Scientist: A phenylalanine at the end of a helix, beside a loop with exposed backbone, marks this site on a NIPSNAP family protein from Actinomycetota.

The target is: MLLCGKILSTDRREMTAQLRRYEVEAGEIDRLVEWFPTIAAVRDQYGFTIEAAYADTENSEFVWIVSYPGDIEAFEAAVADYNDSPERAAAFDGFNSPVTKMHLSYVAKAL

The starting minibinder is: MSDEEIAQYVFNKALEMGEEPYYEEGYYAAFDKYHGEMSPEAKKLYREMFEKYKKEMEEKKLNQ

Backbone model:
Amino acid sequence: MLLCGKILSTDRREMTAQLRRYEVEAGEIDRLVEWFPTIAAVRDQYGFTIEAAYADTENSEFVWIVSYPGDIEAFEAAVADYNDSPERAAAFDGFNSPVTKMHLSYVAKAL
Amino acid sequence: MSDEEIAQYVFNKALEMGEEPYYEEGYYAAFDKYHGEMSPEAKKLYREMFEKYKKEMEEKKLNQ
Repeated sequence: MLLCGKILSTDRREMTAQLRRYEVEAGEIDRLVEWFPTIAAVRDQYGFTIEAAYADTENSEFVWIVSYPGDIEAFEAAVADYNDSPERAAAFDGFNSPVTKMHLSYVAKAL
Repeated sequence: MSDEEIAQYVFNKALEMGEEPYYEEGYYAAFDKYHGEMSPEAKKLYREMFEKYKKEMEEKKLNQ
């Protein structure tokens, strides 16, 4: 729909979302939660949206969903840039990750 | 442990920590956990192991 000489699009753009379920060393989940905003800020800087993030303290797991505009190819290209970034490296400097296993899948919004 | 032995240990952890087809995620997860245990040379060897593994996986897909 055009309005005042500008194109106003409905937000039907394809988004790619990935569910990330981390198994975490026993007793370490609070430390991960405290640190998580640091890495979340780097994700945001690189164009990712943090859709949700939850600590499952009972099972010592951290579950979160991250999204990026476009298809899976666009998502993975953005991940490659983020993974090699100096900002990501700085966020992990001095932090020994307590994550022991990752379970990942691409997911779609149901609501 | 030598630089090579440490790099191999971390690489084996990368395979345990990740799941196919997300081999790059395993690489970074193990790096994030063990980077403090690796010298610059061990990190270089670790990356070389990953690049070789990545190439092998690409070749395996082409031969299916």

Colleague: Every structure and outcome here comes from computation, with nothing measured in an experiment.

Scientist: What does Y22→W + Y28→W do to the binder?

Colleague: Loop residue Y22 rests on target L104, while Y28, in the second helix, lies against target N83 and R88 and hydrogen-bonds to D84. Predicted affinity falls sharply, and no reliable pose emerges. Tryptophan may be too bulky at either position.

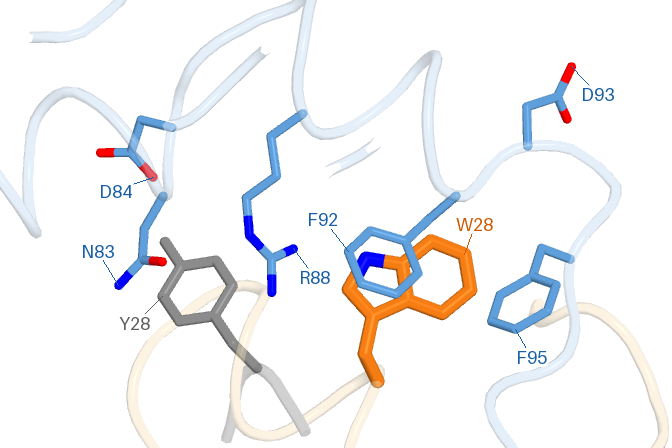
Y28→W overlaid on the earlier pose near target N83, D84 and R88, with the old side chain gray, the new orange and target residues blue. Dashes in these pictures mark polar contacts in a single prediction; the description keeps to bonds found in a majority of the models.

Scientist: How about Y28→R + R47→E?

Colleague: Y28 and the third helix's R47 both engage target D84, the latter through a salt bridge. Computed binding goes far down, leaving the placement uncertain. Glutamate could repel D84, and arginine at 28 could repel target R88.

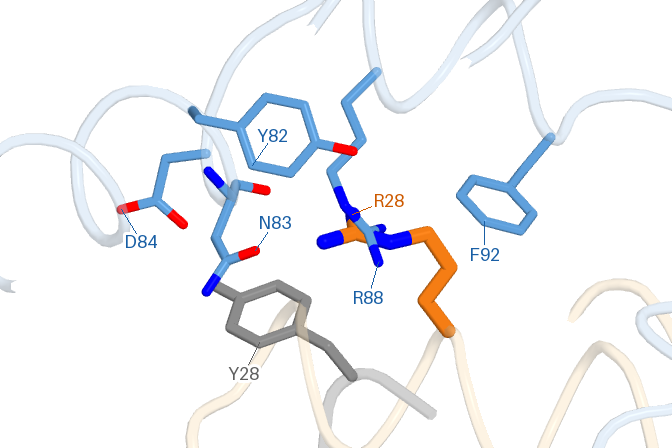
Y28→R overlaid on the earlier pose near target D84 and R88.

Scientist: And N12→D + Y22→H?

Colleague: N12, in the first helix, has no lasting target contact, and Y22 leans on target L104. Predicted affinity rises, making this the running best. H22 keeps the packing and adds a hydrogen bond to L104's backbone, so a small polar ring seems to suit this strand. D12 stays off the interface, though its share cannot be separated.

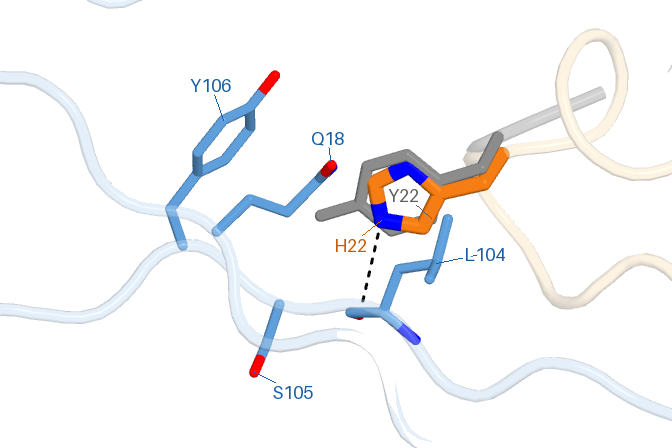
Y22→H beside target Q18 and L104.

Scientist: From there, E19→K + H22→Y + Y28→A + H35→E?

Colleague: E19 hydrogen-bonds to target H103, H22 holds L104, and Y28 meets N83 and D84. H35, in the second helix, hydrogen-bonds to target N96 and the backbone of F92 and F95. The mutant is predicted to impair binding severely and has no dependable pose. Among several possible causes, glutamate cannot donate hydrogen bonds to backbone carbonyls.

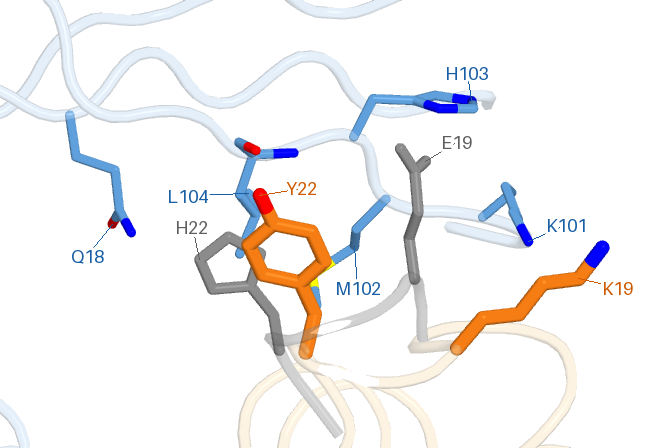
H22→Y and E19→K overlaid on the earlier pose near target H103 and L104.

Scientist: What about D32→N + K33→R + H35→Q + G36→N?

Colleague: Binder D32 forms a salt bridge with target R88, packs against F92 and bonds backbone to backbone with S97. K33 pairs with target E25 and touches S97, H35 holds the target's F92–N96 stretch, and G36 grazes N96. Computed binding goes down. R33 keeps its salt bridge and bonds to S97's backbone, and N36 takes over the N96 bond from position 35. But neutral N32 loses the R88 bridge, a plausible cost.

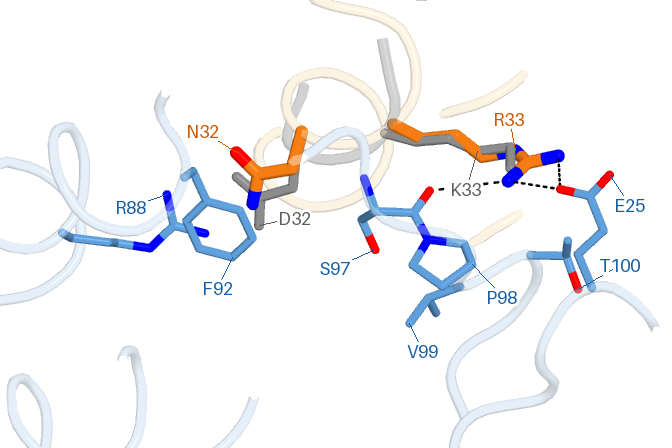
K33→R and D32→N near target E25, R88 and S97.

Scientist: Take M17→R + E19→D + Y28→N + K33→L.

Colleague: M17, in the first helix, rests on target T100 and shares a backbone bond with M102. E19 contacts target H103, Y28 contacts D84 and K33 contacts E25. Predicted affinity falls steeply, with the pose unresolved. Losing both an aromatic ring and a salt-bridging charge may be responsible.

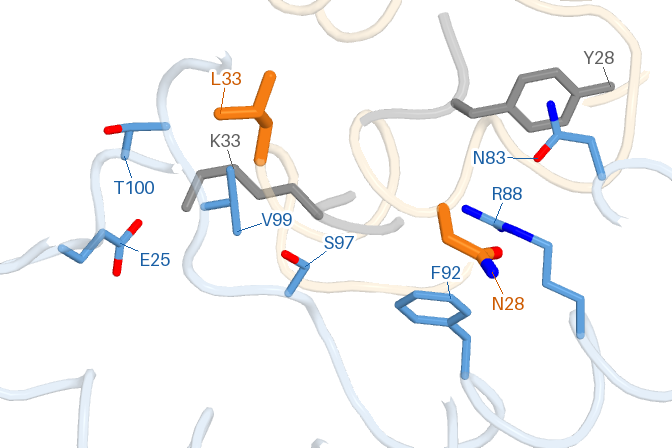
K33→L and Y28→N overlaid on the earlier pose near target E25 and N83.

Scientist: What happens with E25→D + H35→K?

Colleague: The binder's own E25 forms a salt bridge with target R20 and lies on M102 and L104, while H35 bonds to the F92–N96 stretch. Computed binding drops a long way, and no convincing complex forms. The earlier contacts offer no clear explanation.

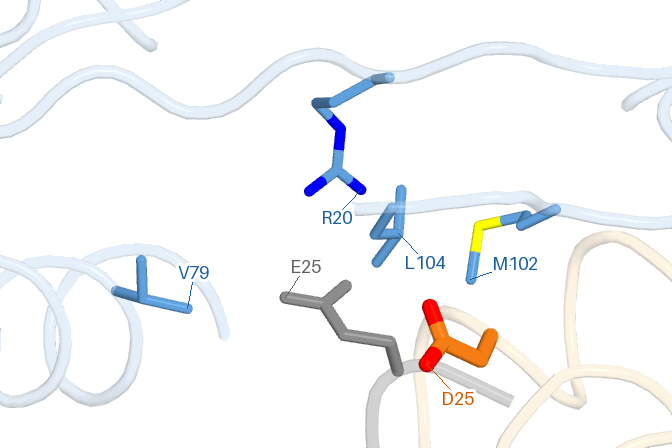
Binder E25→D overlaid on the earlier pose near target R20 and L104.

Scientist: And E16→W + D32→V + H35→F + G36→H?

Colleague: E16 has made a backbone bond to target K101, D32 pairs with R88, H35 bonds to the F92–N96 stretch and G36 brushes N96. These swaps are predicted to impair binding greatly, leaving no trustworthy pose. Valine and phenylalanine side chains cannot supply the old polar bonds, which probably contributes.

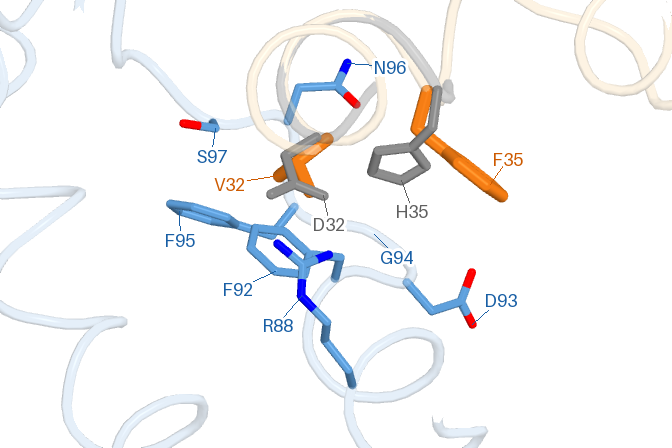
D32→V and H35→F overlaid on the earlier pose near target R88 and F92.

Scientist: How does E19→T + Y28→W fare?

Colleague: E19 bonds to target H103, and Y28 lies on N83 and bonds to D84. Predicted affinity falls heavily, and the binder finds no settled position. Both mutants with W28 behave this way, hinting at a poor fit, though each has another swap.

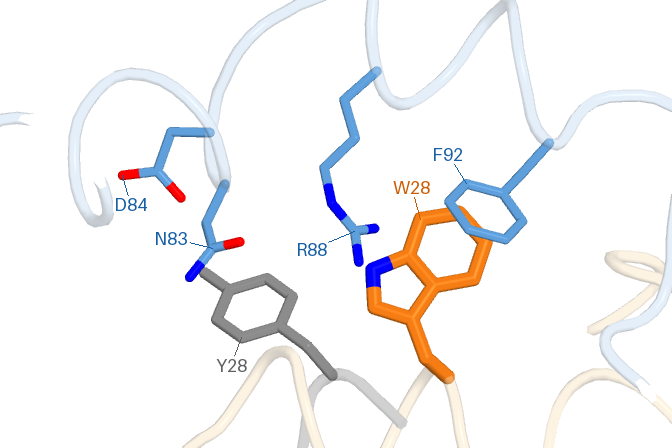
Y28→W overlaid on the earlier pose near target N83 and D84.

Scientist: What of G18→T + E25→D + H35→K + E37→K?

Colleague: Loop residue G18 skims target K101, binder E25 pairs with R20, H35 holds the F92–N96 stretch, and E37 has no stable contact. Computed binding goes up substantially, giving a new running best. T18 packs against target M102, and D25 keeps R20 and L104. K35 retains histidine's bonds and adds packing on F92, while binder R47 regains its bridge to D84. Since D25 and K35 fared badly as a pair, T18, K37 or both make the difference. T18 may cover M102 where the shorter D25 leaves it; K37 makes no steady contact.

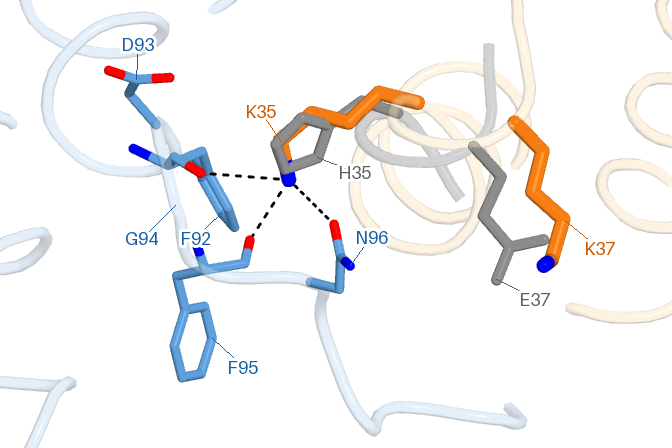
H35→K and E37→K, with target F92, F95 and N96.

Scientist: On that design, Y28→F + D32→H?

Colleague: Y28 hydrogen-bonds to target D84, and D32 pairs with R88. Predicted affinity falls drastically, with no credible pose. The swaps remove a hydroxyl and a negative charge, probably weakening the hold on that target helix.

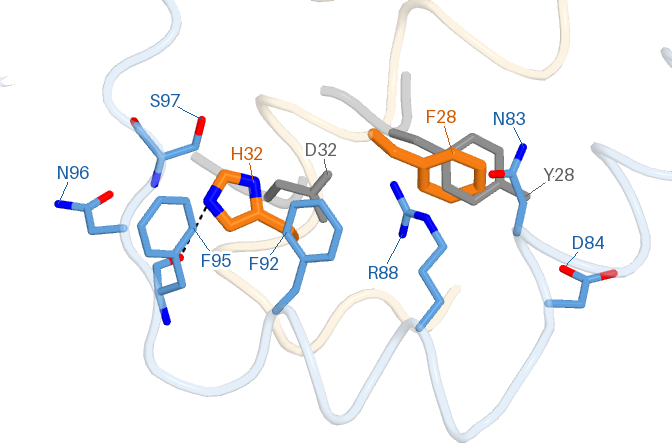
D32→H and Y28→F overlaid on no other residues than target N83, D84, R88, F92 and F95–S97.

Scientist: And K33→D + K35→R?

Colleague: K33 pairs with target E25, and K35 grips the F92–N96 stretch. Computed binding goes down sharply, and the pose becomes unreliable. Aspartate would face a like charge at target E25, although R35 may also contribute.

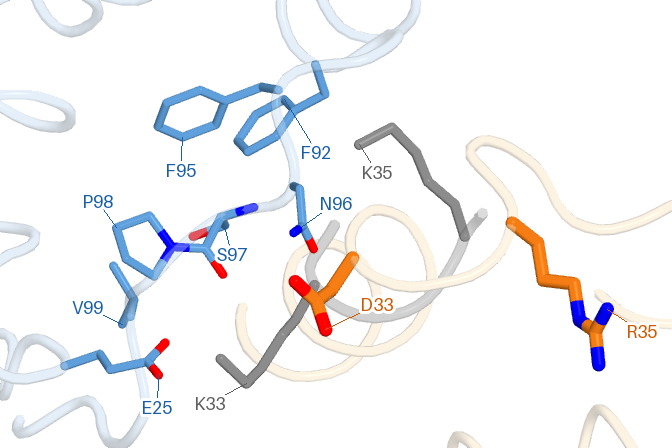
K33→D and K35→R near target E25, F92 and N96.

Scientist: What does P21→K + K33→R give?

Colleague: Loop residue P21 has no persistent target contact, while K33 pairs with target E25 and touches S97. The pair is predicted to improve binding and becomes the running best. R33 keeps the bridge and hydrogen-bonds to S97's backbone, perhaps because its broad charged tip serves both well. K21 stays off the interface but could affect the loop's shape.

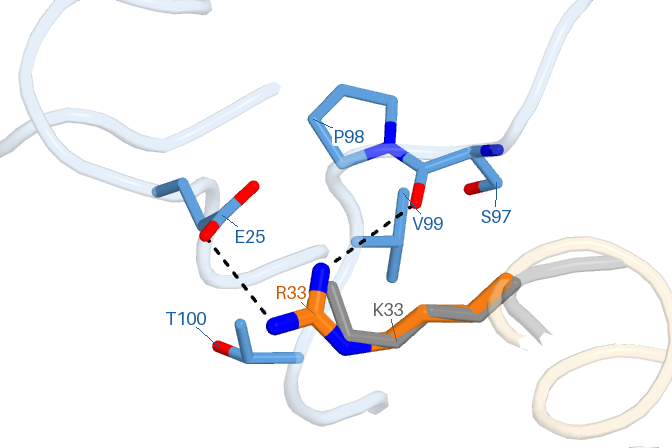
K33→R beside target E25 and S97.

Scientist: Then D32→F + R33→H?

Colleague: D32 and R33 form salt bridges with target R88 and E25, respectively. Predicted affinity falls markedly. F32 packs against target R88 and F92, and H33 touches P98 and bonds to the backbone of S97 and V99. Both bridges vanish, as does K35's packing on F92, so the new contacts seem a poor substitute.

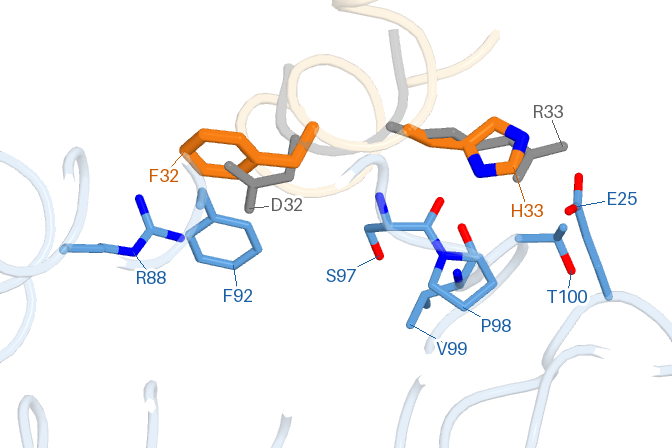
R33→H and D32→F near target E25, R88 and F92.

Scientist: How about D25→M + D32→E?

Colleague: D25 pairs with target R20, and D32 with R88. Computed binding goes down. M25 packs against target V79 and L104 but gives up R20, while E32 keeps aspartate's contacts. Binder A29 leaves target M102, and K35 loses its F92 packing and N96 bond. The missing bridge or a shifted helix could be the cause.

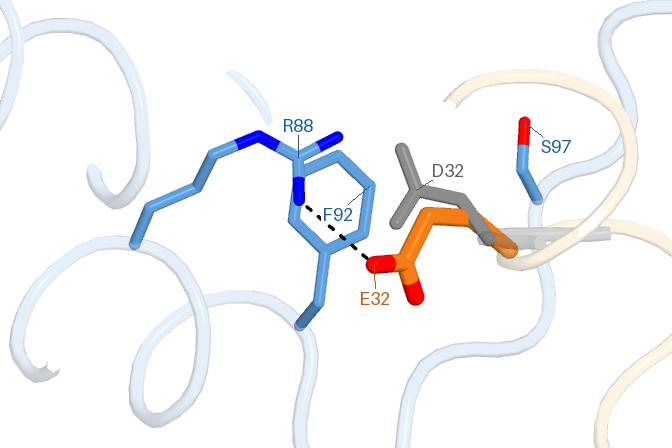
D32→E beside target R88, F92 and S97.

Scientist: And M17→L + R47→Y?

Colleague: M17 contacts target T100 and M102, and R47 pairs with D84. This is predicted to impair binding. L17 keeps methionine's contacts and adds target K101, whereas Y47 makes no lasting contact, so the lost bridge is the likelier cause.

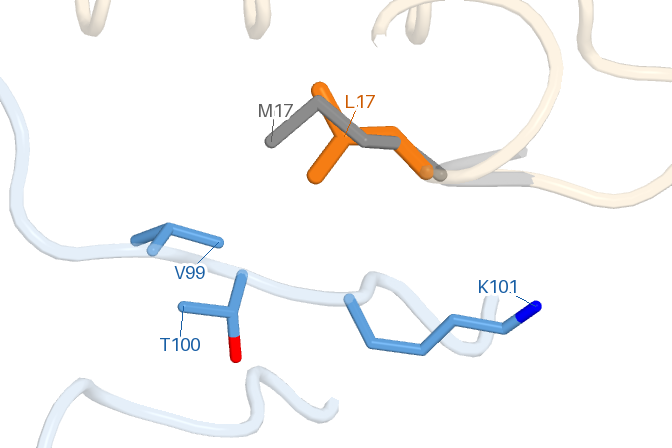
M17→L beside target T100 and K101.

Scientist: What about R33→H + K35→W?

Colleague: R33 pairs with target E25, and K35 bonds to the F92–N96 stretch. Predicted affinity falls. H33 bonds to the backbone of target S97 and V99 but only packs against E25, and W35 lies on D93 and G94 without lysine's hydrogen bonds. Both positions seem to prefer a flexible positive side chain.

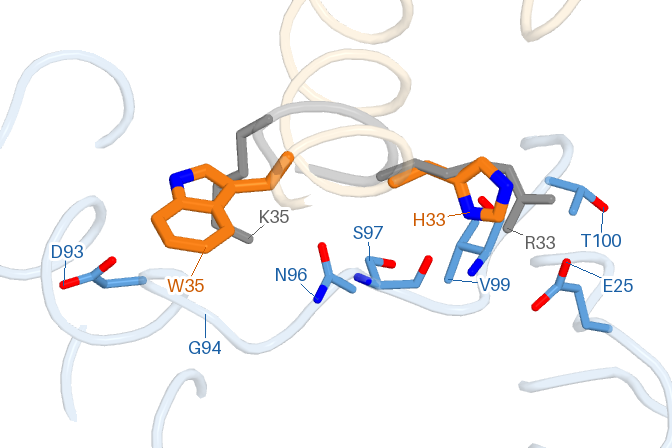
R33→H and K35→W near target E25, D93 and G94.

Scientist: Take D32→L + R33→L.

Colleague: These binder residues bridge to target R88 and E25, and both bond to S97's backbone. Computed binding goes far down. L32 merely packs against target F92 and L33 against T100, while K35 loses its F92 packing and N96 bond. Hydrophobic contact apparently cannot replace this polar network.

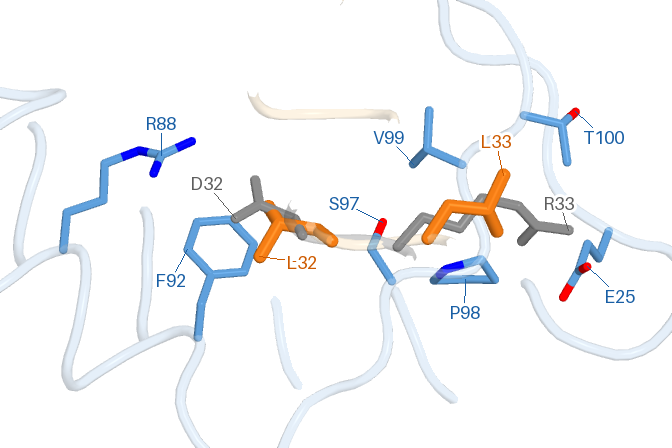
D32→L and R33→L near target R88, F92 and T100.

Scientist: And T18→F + R33→K + K35→E + G36→Y?

Colleague: T18 rests on target M102, R33 pairs with E25, K35 holds the F92–N96 stretch and G36 grazes N96. Predicted affinity falls a great deal. K33 keeps the bridge and Y36 packs against target N96, but F18 hardly reaches M102. E35 loses lysine's bonds and sits near the like charge of target D93, probably a major cost.

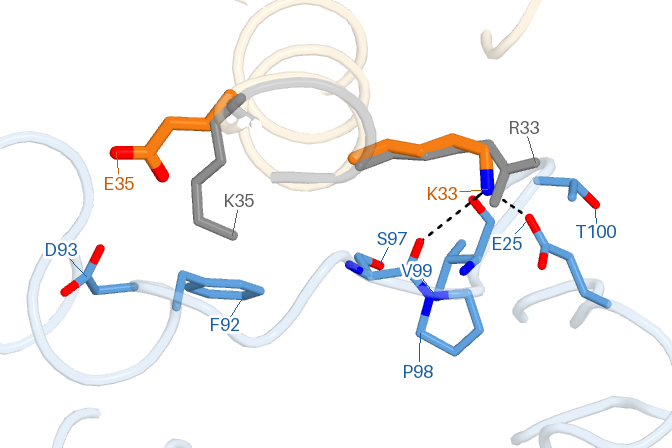
R33→K and K35→E near target E25, F92 and D93.

Scientist: Which design is best overall, and what does this target want?

Colleague: The best carries N12→D + G18→T + P21→K + Y22→H + E25→D + K33→R + H35→K + E37→K, with a confidently modelled interface and predicted affinity far above the start.

Its sequence is: MSDEEIAQYVFDKALEMTEEKHYEDGYYAAFDRYKGKMSPEAKKLYREMFEKYKKEMEEKKLNQ

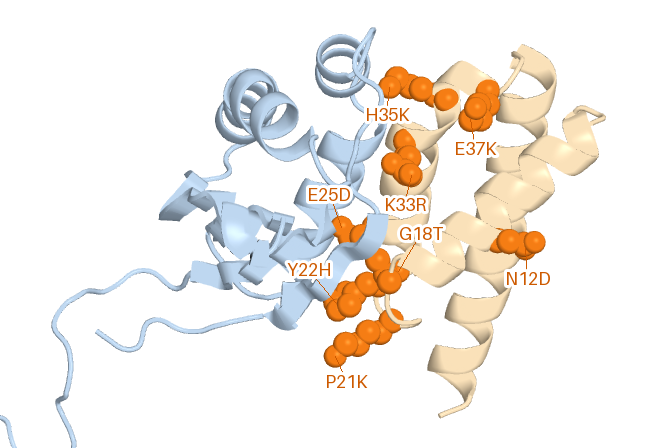
The whole final complex, target pale blue and binder pale orange, with side chains changed from the start as orange spheres.

Colleague: No swap appears alone, so individual preferences remain inferences. The predictions favor complementary charges: binder D25 facing target R20, D32 facing R88, R33 facing E25 and R47 facing D84. They favor tyrosine at binder position 28, since every mutant replacing it loses a reliable pose, and lysine at 35 to bond with the backbone of target F92 and F95. Along the target's strand, they favor modest side chains, with binder M17 on T100, T18 and A29 on M102, and H22 on L104. They disfavor acids at binder positions 33 and 35, and trading salt bridges for hydrophobic bulk.